# Editing a nanobody against the ribonuclease VapC

Target, bacterial ribonuclease VapC: MIVIDSSAVVAILEREDDSALYARVIQDADDLTMSAVNAHECAVVLRRRRGPEGERILWLFLTDNGVQILPFDEEQARRASEAFGKYGKGIDAKARLNLADCAAYALAKSLSAPLLFKGDDFIHTDIEVAAR

Starting nanobody: QVQLQESGGGLVQPGGSLRLSCAASGSGGIFYEMGWYRQAPGKQRELVAAIGLFGTTNYADSVKGRFTISRDNAKNTVYLQMNSLKPEDTAVYYCTAEALITGEDYWGQGTQVTVSS

Predicted starting complex, target first:
Amino acid sequence: MIVIDSSAVVAILEREDDSALYARVIQDADDLTMSAVNAHECAVVLRRRRGPEGERILWLFLTDNGVQILPFDEEQARRASEAFGKYGKGIDAKARLNLADCAAYALAKSLSAPLLFKGDDFIHTDIEVAAR
Amino acid sequence: QVQLQESGGGLVQPGGSLRLSCAASGSGGIFYEMGWYRQAPGKQRELVAAIGLFGTTNYADSVKGRFTISRDNAKNTVYLQMNSLKPEDTAVYYCTAEALITGEDYWGQGTQVTVSS
């Protein structure tokens, strides 16, 4: 089981330089999960970059890969708020997690599962990194 | 396993039109790039047209303005509308697709297009 941050999905769909690494992790994982907050973030990012077709492609991608979108309930909100207090943008100069990053963090911690992401945001947290 | 199935080839007179279709079947998921290559007897295989996941197209100079590539992402199908066909368009046309996740390239068996009087 892995949790997927929006940054990895965007990297795959946009064929960024490191996209093959994230795609391999998705191919090899038994279970794929994503916070509903991160799914929404992906949809907004792709719609802004690629118009309505970009948003449609996101939903196709999540469905075709069997990504389970998990609800962002009160427990998740409290965990994400705690994560923001430790690692949030404007609080921790290295991690600088935004609102959606904290949702990905909260889900990964609640499932005791590694997180798949692109970039440096999460490497300064205590999150377990999905092999890449 | 992904399988690509072409259809729509055949014999047509110069100036005529054909529409090629290629459907991907199997558990292939989303394809990043889909396209068409062609090979005439004694010639090397050449790109005809390609279309990316988000609709960006690329055409060989010899077919620009005459051929239109499109895709339906929900059906994993790519189309080639060929108008104003010329004898030099005579070739076997191969469908191609590159899997988004694995990066693997798939090829169809090809469909014959013959343009002659």

The site was mostly helical, with a hydrophobic patch of I12, L13, I57, L60 and F61 bordered by polar residues, including R15 on a loop. All three nanobody CDR loops reached it, and framework residue N73 hydrogen-bonded to the target's E53. Numbering runs sequentially along each chain, with no antibody scheme.

All structures and binding effects here were inferred by computation, not observed. A script applied each set of edits to the best design so far, called the parent.

## The aromatic pair and the hydrophobic patch

The first design was Y32→N/F54→Y. The binder's Y32 had rested against the target's R15, and F54 against its L13, R50, G54 and I57. With these edits, predicted binding went down sharply, and no reliable pose emerged. Asparagine may have offered the arginine too little surface, or the new hydroxyl may have been hard to bury.

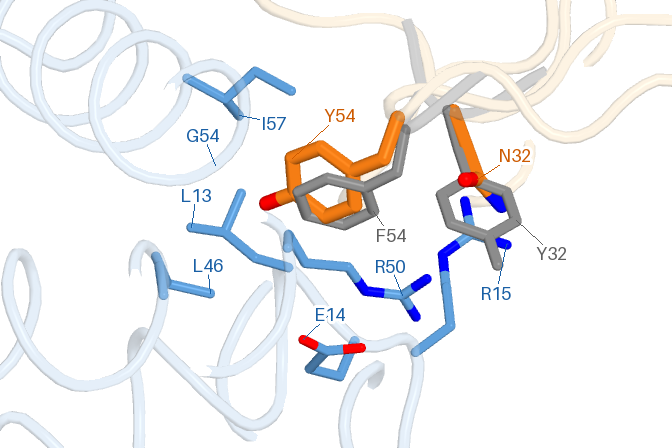
Y32→N/F54→Y overlaid on the parent's pose near target L13, R15, R50 and I57, with old side chains gray, new ones orange and target residues blue. Only one of the repeated predictions is pictured each time, with dashes for its possible hydrogen bonds; the text counts only contacts that most of the models share.

Next came I30→V/L53→S/L100→F/G103→I. On the target, I30 had touched L60 and F61, L53 had touched I57, L100 had met I12 and F61, and G103 had grazed R15. Computed affinity turned out far lower, with no dependable placement. Reshaping three hydrophobic contacts at once probably spoiled the fit.

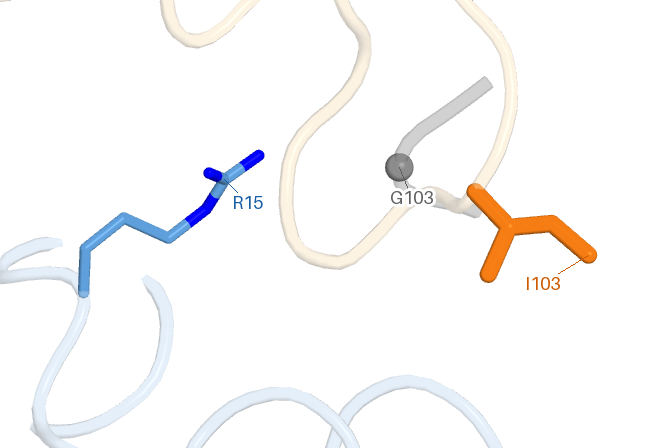
G103→I overlaid on the parent's pose beside target R15.

Y32→W/F54→W enlarged both aromatics, the first lying on target R15 and the second among L13, R50, G54 and I57. The prediction flagged an affinity gain, and this became the parent. W32 now reached the target's E14 as well. W54 kept the old contacts, added E53 and hydrogen-bonded to the backbone of L13, while binder N73 picked up target I57. Tryptophan offers a broad face and a ring NH donor that phenylalanine lacks, a plausible advantage here, though either edit could have supplied the gain.

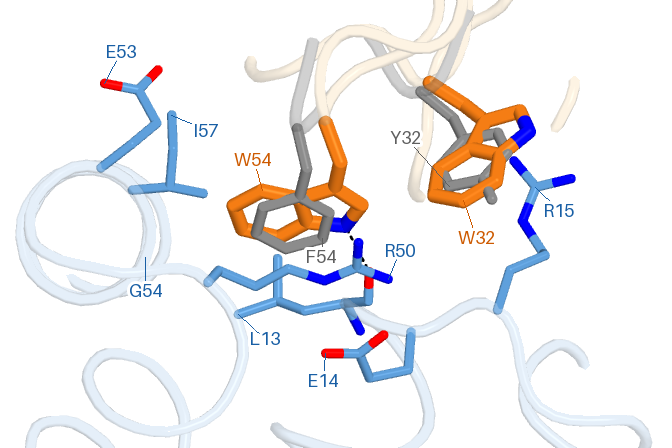
Y32→W/F54→W with target L13, E14, R15, R50, E53, G54 and I57.

I30→N/L53→V/E98→A/L100→V changed the binder's contacts with target L60, F61, I57 and I12, along with E98's salt bridge to R15. Once it was applied, modelled binding fell steeply and the pose became uncertain. Losing a charge pair while thinning the hydrophobic cover was probably too much.

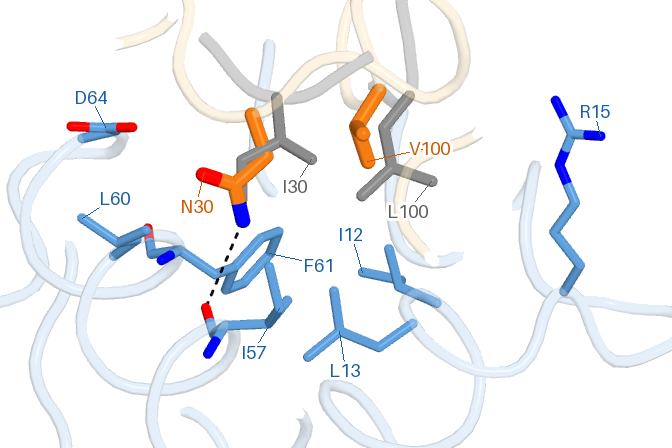
I30→N and L100→V near target I12, L13, L60 and F61.

In L53→D/T102→L, the old binder residues had leaned on target I57 and Q27, respectively. Predicted affinity came out much lower, without a trustworthy pose. Aspartate was the natural suspect, since pressing a charge against isoleucine costs it water and offers no partner in return.

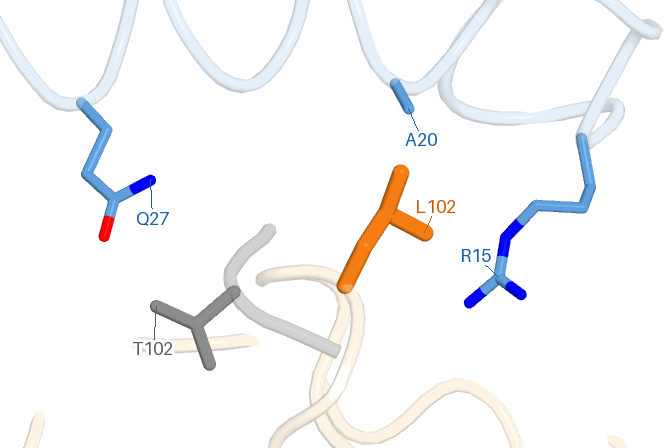
T102→L overlaid on the parent's pose near target R15, A20 and Q27.

G29→K/L53→Y replaced a glycine that had brushed target D64 and the leucine on target I57. The model flagged a large affinity loss and could not place the binder reliably. Lysine might have paired with D64, but any benefit was apparently outweighed, perhaps by the bulk of either new side chain.

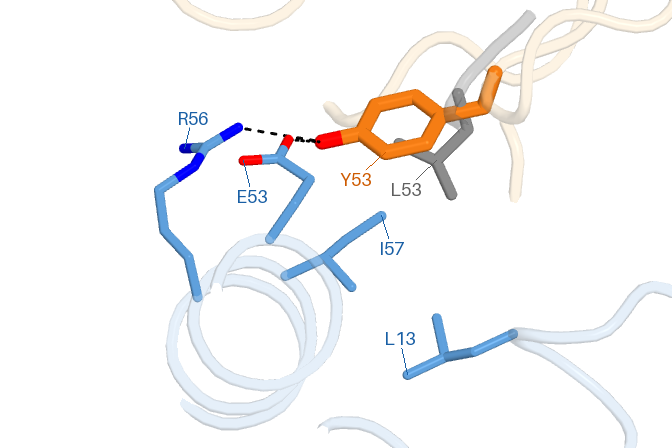
L53→Y near target L13, E53, R56 and I57.

W54→Q/E98→Y replaced the tryptophan bonded to the target's L13 backbone and the glutamate paired with its R15. With both applied, expected binding dropped a long way, leaving no convincing pose. Glutamine can donate a hydrogen bond but lacks the ring's surface, and tyrosine cannot form a salt bridge. Either could have mattered.

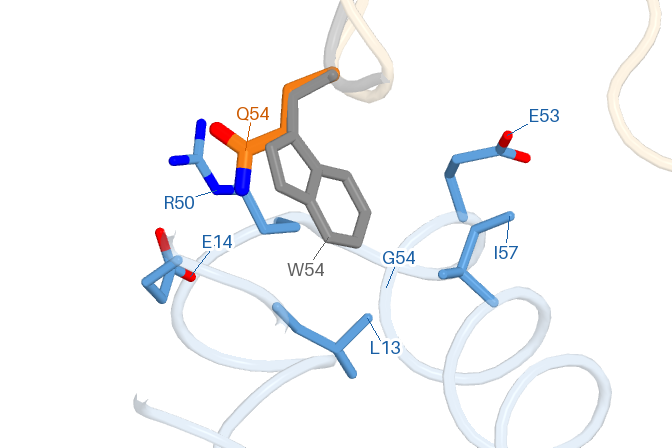
W54→Q overlaid on the parent's pose near target L13, R50, G54 and I57.

## The rim and the outlying loop positions

G28→V/G29→S/T57→A/I101→L touched all three loops. The binder's G28 and T57 had no lasting contacts, G29 had skimmed target D64, and I101 had sat against target A23, Q27 and F61. Computed affinity turned out higher, and all four edits were carried forward.

S29 now touched the target's L60 and hydrogen-bonded to D64. L101 added I26 and a backbone hydrogen bond to Q27, while V28 and A57 stayed clear of the target. Elsewhere, W54 reached target L46, L100 gained a backbone bond to R15, and N73 let go of I57. A small hydroxyl beside the aspartate and a differently branched side chain at 101 probably improved the fit, though neither was tested alone.

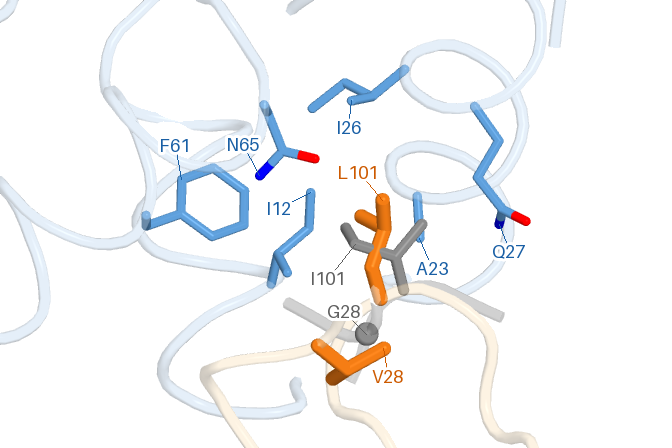
I101→L and G28→V, with target A23, I26, Q27 and F61 among the residues drawn.

T56→S/D105→E altered two binder residues with no steady hold on the target. The prediction flagged essentially no change in affinity, so the parent stayed. The replacements made no lasting contact either, as might be expected of conservative swaps outside the interface.

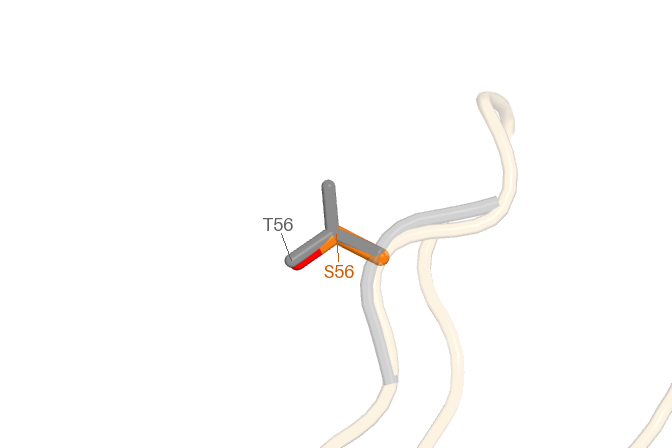
T56→S, with no target residue close enough to draw.

T56→S/E104→T also changed positions that had stood apart from the target. Under these edits, modelled binding stayed about flat, and the parent was kept. Neither new residue engaged VapC, suggesting that the charge at 104 mattered little.

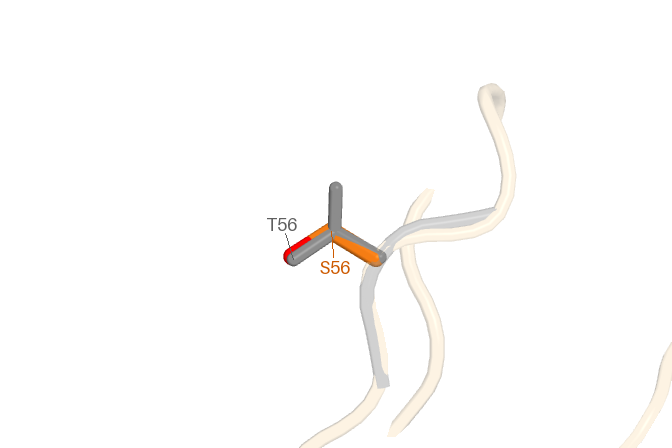
The T56→S edit, with no target residue in drawing range.

## Around I57, F61 and R15 on the target

I30→Y/E98→Y put tyrosines in place of the binder's isoleucine on target L60 and F61 and its salt-bridge partner for R15. Predicted affinity ended up far lower, and no stable placement was found. The ring at 30 may have crowded the helix, compounding the loss of the charge pair.

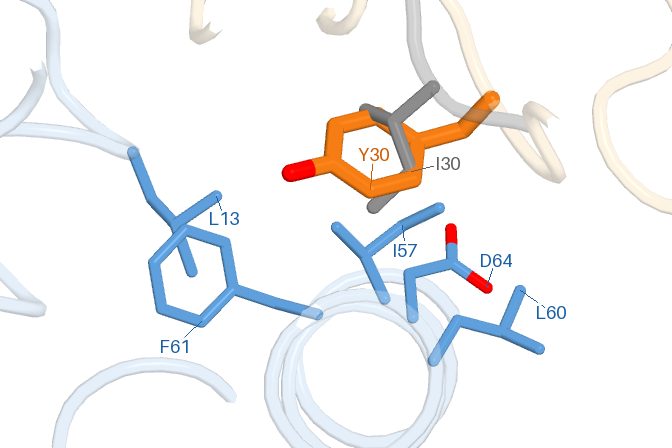
I30→Y near target I57, L60, F61 and D64.

I30→W/L53→F swapped the aliphatic residues on target L60, F61 and I57 for aromatics. The calculation flagged a heavy affinity loss, with no credible pose. Both replacements were hydrophobic, so size and shape were the likelier problem.

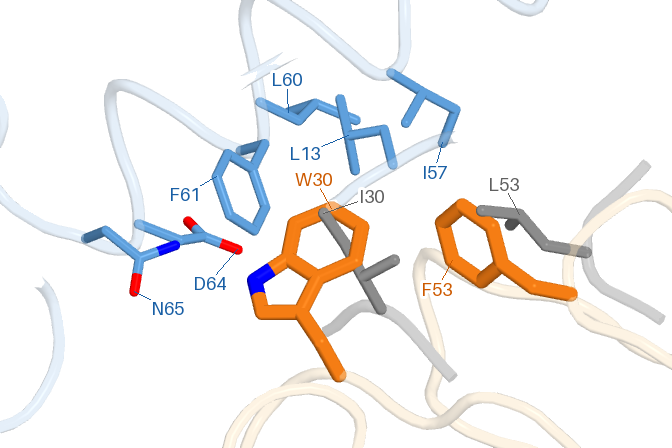
I30→W/L53→F near target L13, I57, L60 and F61.

In W32→Y/W54→L, the outgoing W32 had covered target E14 and R15. W54 had bonded to the L13 backbone and lain against L46, R50, E53, G54 and I57. With this pair applied, computed binding went far down and the pose was unresolved. The starting design had docked with Y32, so suspicion fell more on leucine, which has neither a ring nor a side-chain donor.

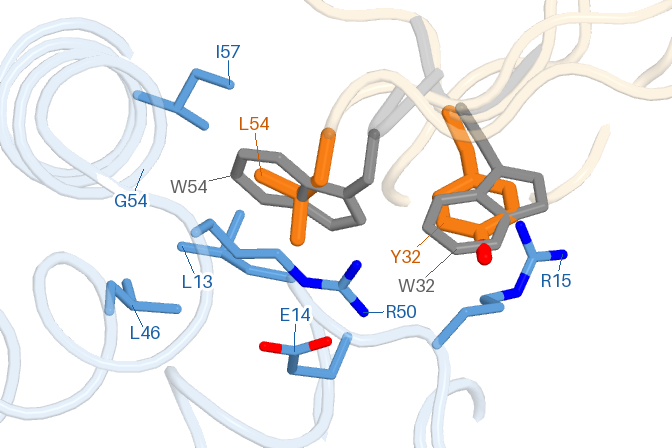
W32→Y/W54→L with target L13, E14, R15, L46, R50 and I57.

## The CDR2 and CDR3 flanks

G52→K/D105→E changed two binder positions that had made no persistent contact with VapC. Predicted affinity turned out higher, and this design became the parent. Neither new side chain settled on the target, so the contacts did not explain the gain. D105→E had appeared in a neutral design earlier, which pointed tentatively to K52, perhaps through an effect on loop shape.

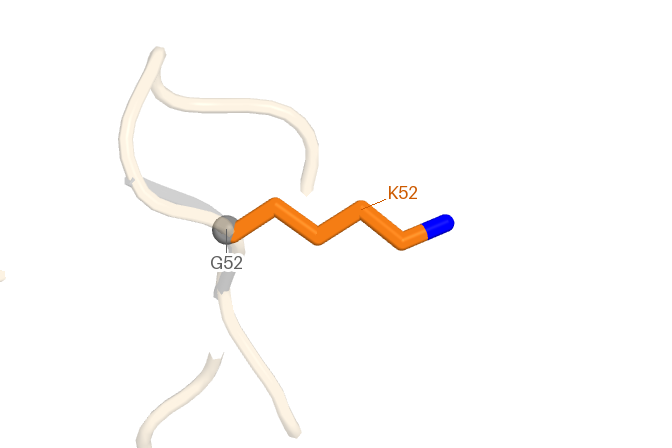
G52→K, with no target residue near enough to show.

## The central contacts and their neighbors

I30→L/L100→Y edited both binder residues flanking target F61 at positions 30 and 100. I30 had also touched I57 and L60, while L100 had touched I12 and L13 and made a backbone bond to R15. The prediction flagged a large affinity loss. Y100 hydrogen-bonded to the backbones of target I12 and L13 but gave up F61 and R15, and L30 lost L60. Although N73 regained I57, S29 slipped off L60, W32 off E14 and W54 off L46. The new hydrogen bonds apparently could not pay for the looser packing.

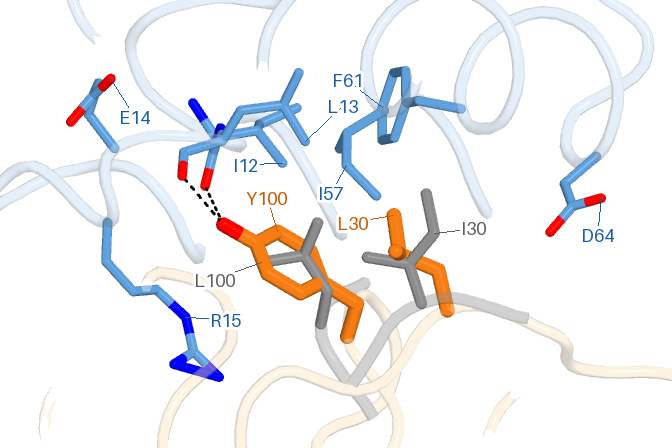
I30→L/L100→Y with target I12, L13, R15, I57 and F61.

I30→M/E98→G replaced the isoleucine spanning target I57, L60 and F61 and the glutamate paired with R15. When it was applied, modelled binding went down. M30 kept the same partners, whereas G98 touched nothing consistently. Binder L100 lost its bond to R15, S29 lost L60 and W54 lost L46, though N73 gained I57 and L101 gained I12. The missing salt bridge seemed the likelier cause.

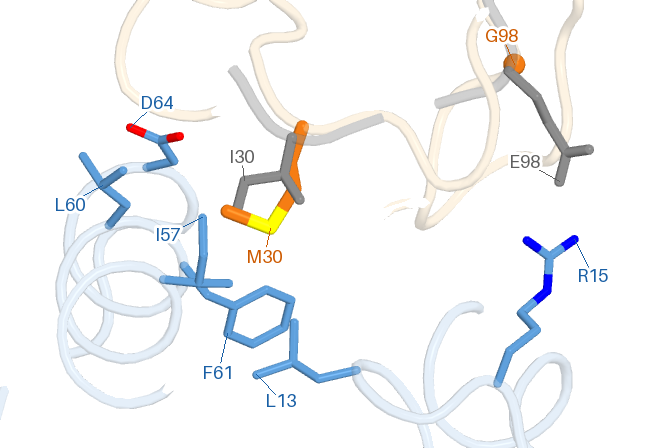
I30→M/E98→G near target R15, I57, L60 and F61.

L53→E/E98→Y/L100→N/L101→V changed the binder's contact with target I57, its salt bridge to R15, and the leucine pair stretching from I12 across F61 to Q27. Expected affinity came out far lower, with no well-defined pose. Polar groups facing the hydrophobic patch, together with the lost charge pair, offered a plausible explanation.

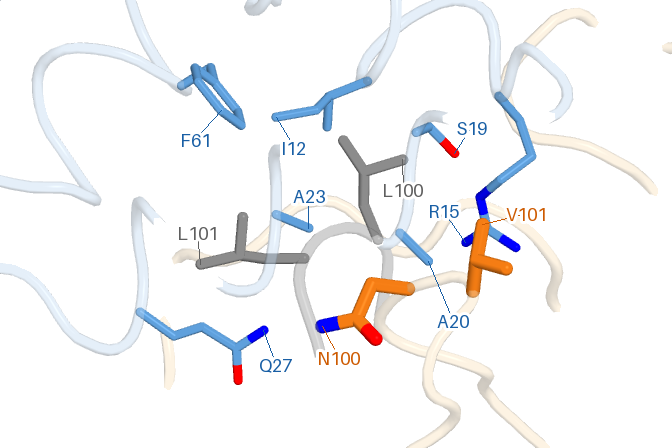
L100→N and L101→V overlaid on the parent's pose near target I12, A23, Q27 and F61.

In S29→I/L53→V/W54→F/T102→L, the old S29 had met target L60 and D64, L53 had met I57, W54 had bonded to L13 amid L46, R50, G54 and I57, and T102 had only grazed Q27. The model flagged a steep affinity loss. I29 and F54 could not make the old side-chain hydrogen bonds, and they lost L60 and L46, respectively. V53 still touched I57. L102 spread onto target A23, R24 and Q27, but L101 lost Q27 and L100 lost I12. Small gains, N73 on I57 and a backbone bond from A99 to R15, apparently did not compensate.

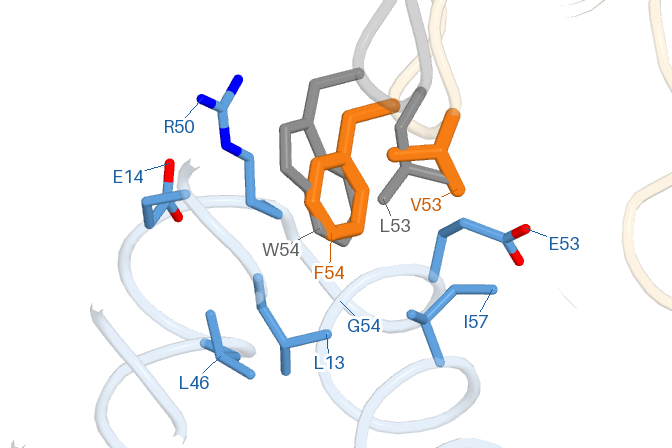
W54→F and L53→V near target L13, L46, R50, G54 and I57.

## What VapC asks of a binder

The best design carried G28→V/G29→S/Y32→W/G52→K/F54→W/T57→A/I101→L/D105→E. Its predicted binding was far better than the start's, and its interface was modelled with confidence.

Final nanobody: QVQLQESGGGLVQPGGSLRLSCAASGSVSIFWEMGWYRQAPGKQRELVAAIKLWGTANYADSVKGRFTISRDNAKNTVYLQMNSLKPEDTAVYYCTAEALLTGEEYWGQGTQVTVSS

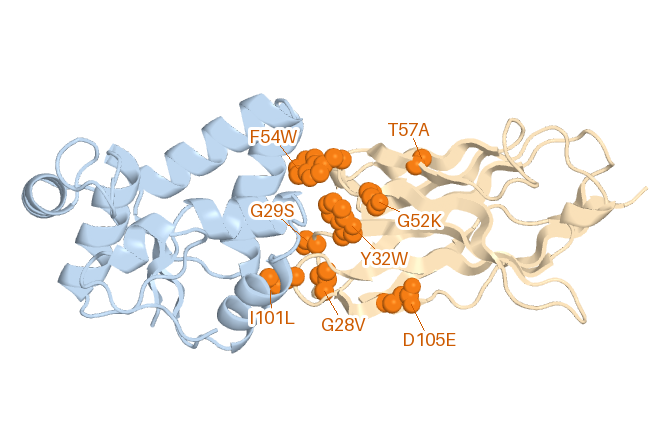
The final complex, with the target pale blue, the binder pale orange and side chains that differ from the start as orange spheres.

Because edits always came in groups, preferences at single positions remain inferences. The predictions favor medium-sized aliphatic side chains over the target's hydrophobic patch: binder I30 on I57, L60 and F61, L53 on I57, L100 on I12, L13 and F61, and L101 reaching from F61 to A23, I26 and Q27.

Around that core, they favor tryptophan at binder position 54 for its broad packing and its bond to the target's L13 backbone. Target R15 is best served by tryptophan at 32 and glutamate at 98, and target D64 by serine at 29. Framework N73 retains its hydrogen bond to target E53. The outlying binder positions 56 and 104 appear tolerant of the swaps tried, while lysine at 52 may help indirectly.

The predictions argue against polar, charged or aromatic replacements in the aliphatic core, against shrinking W54, and against giving up the salt bridge to R15. Every design that changed binder position 30, 53, 98 or 100 fared worse, even when the substitution looked conservative.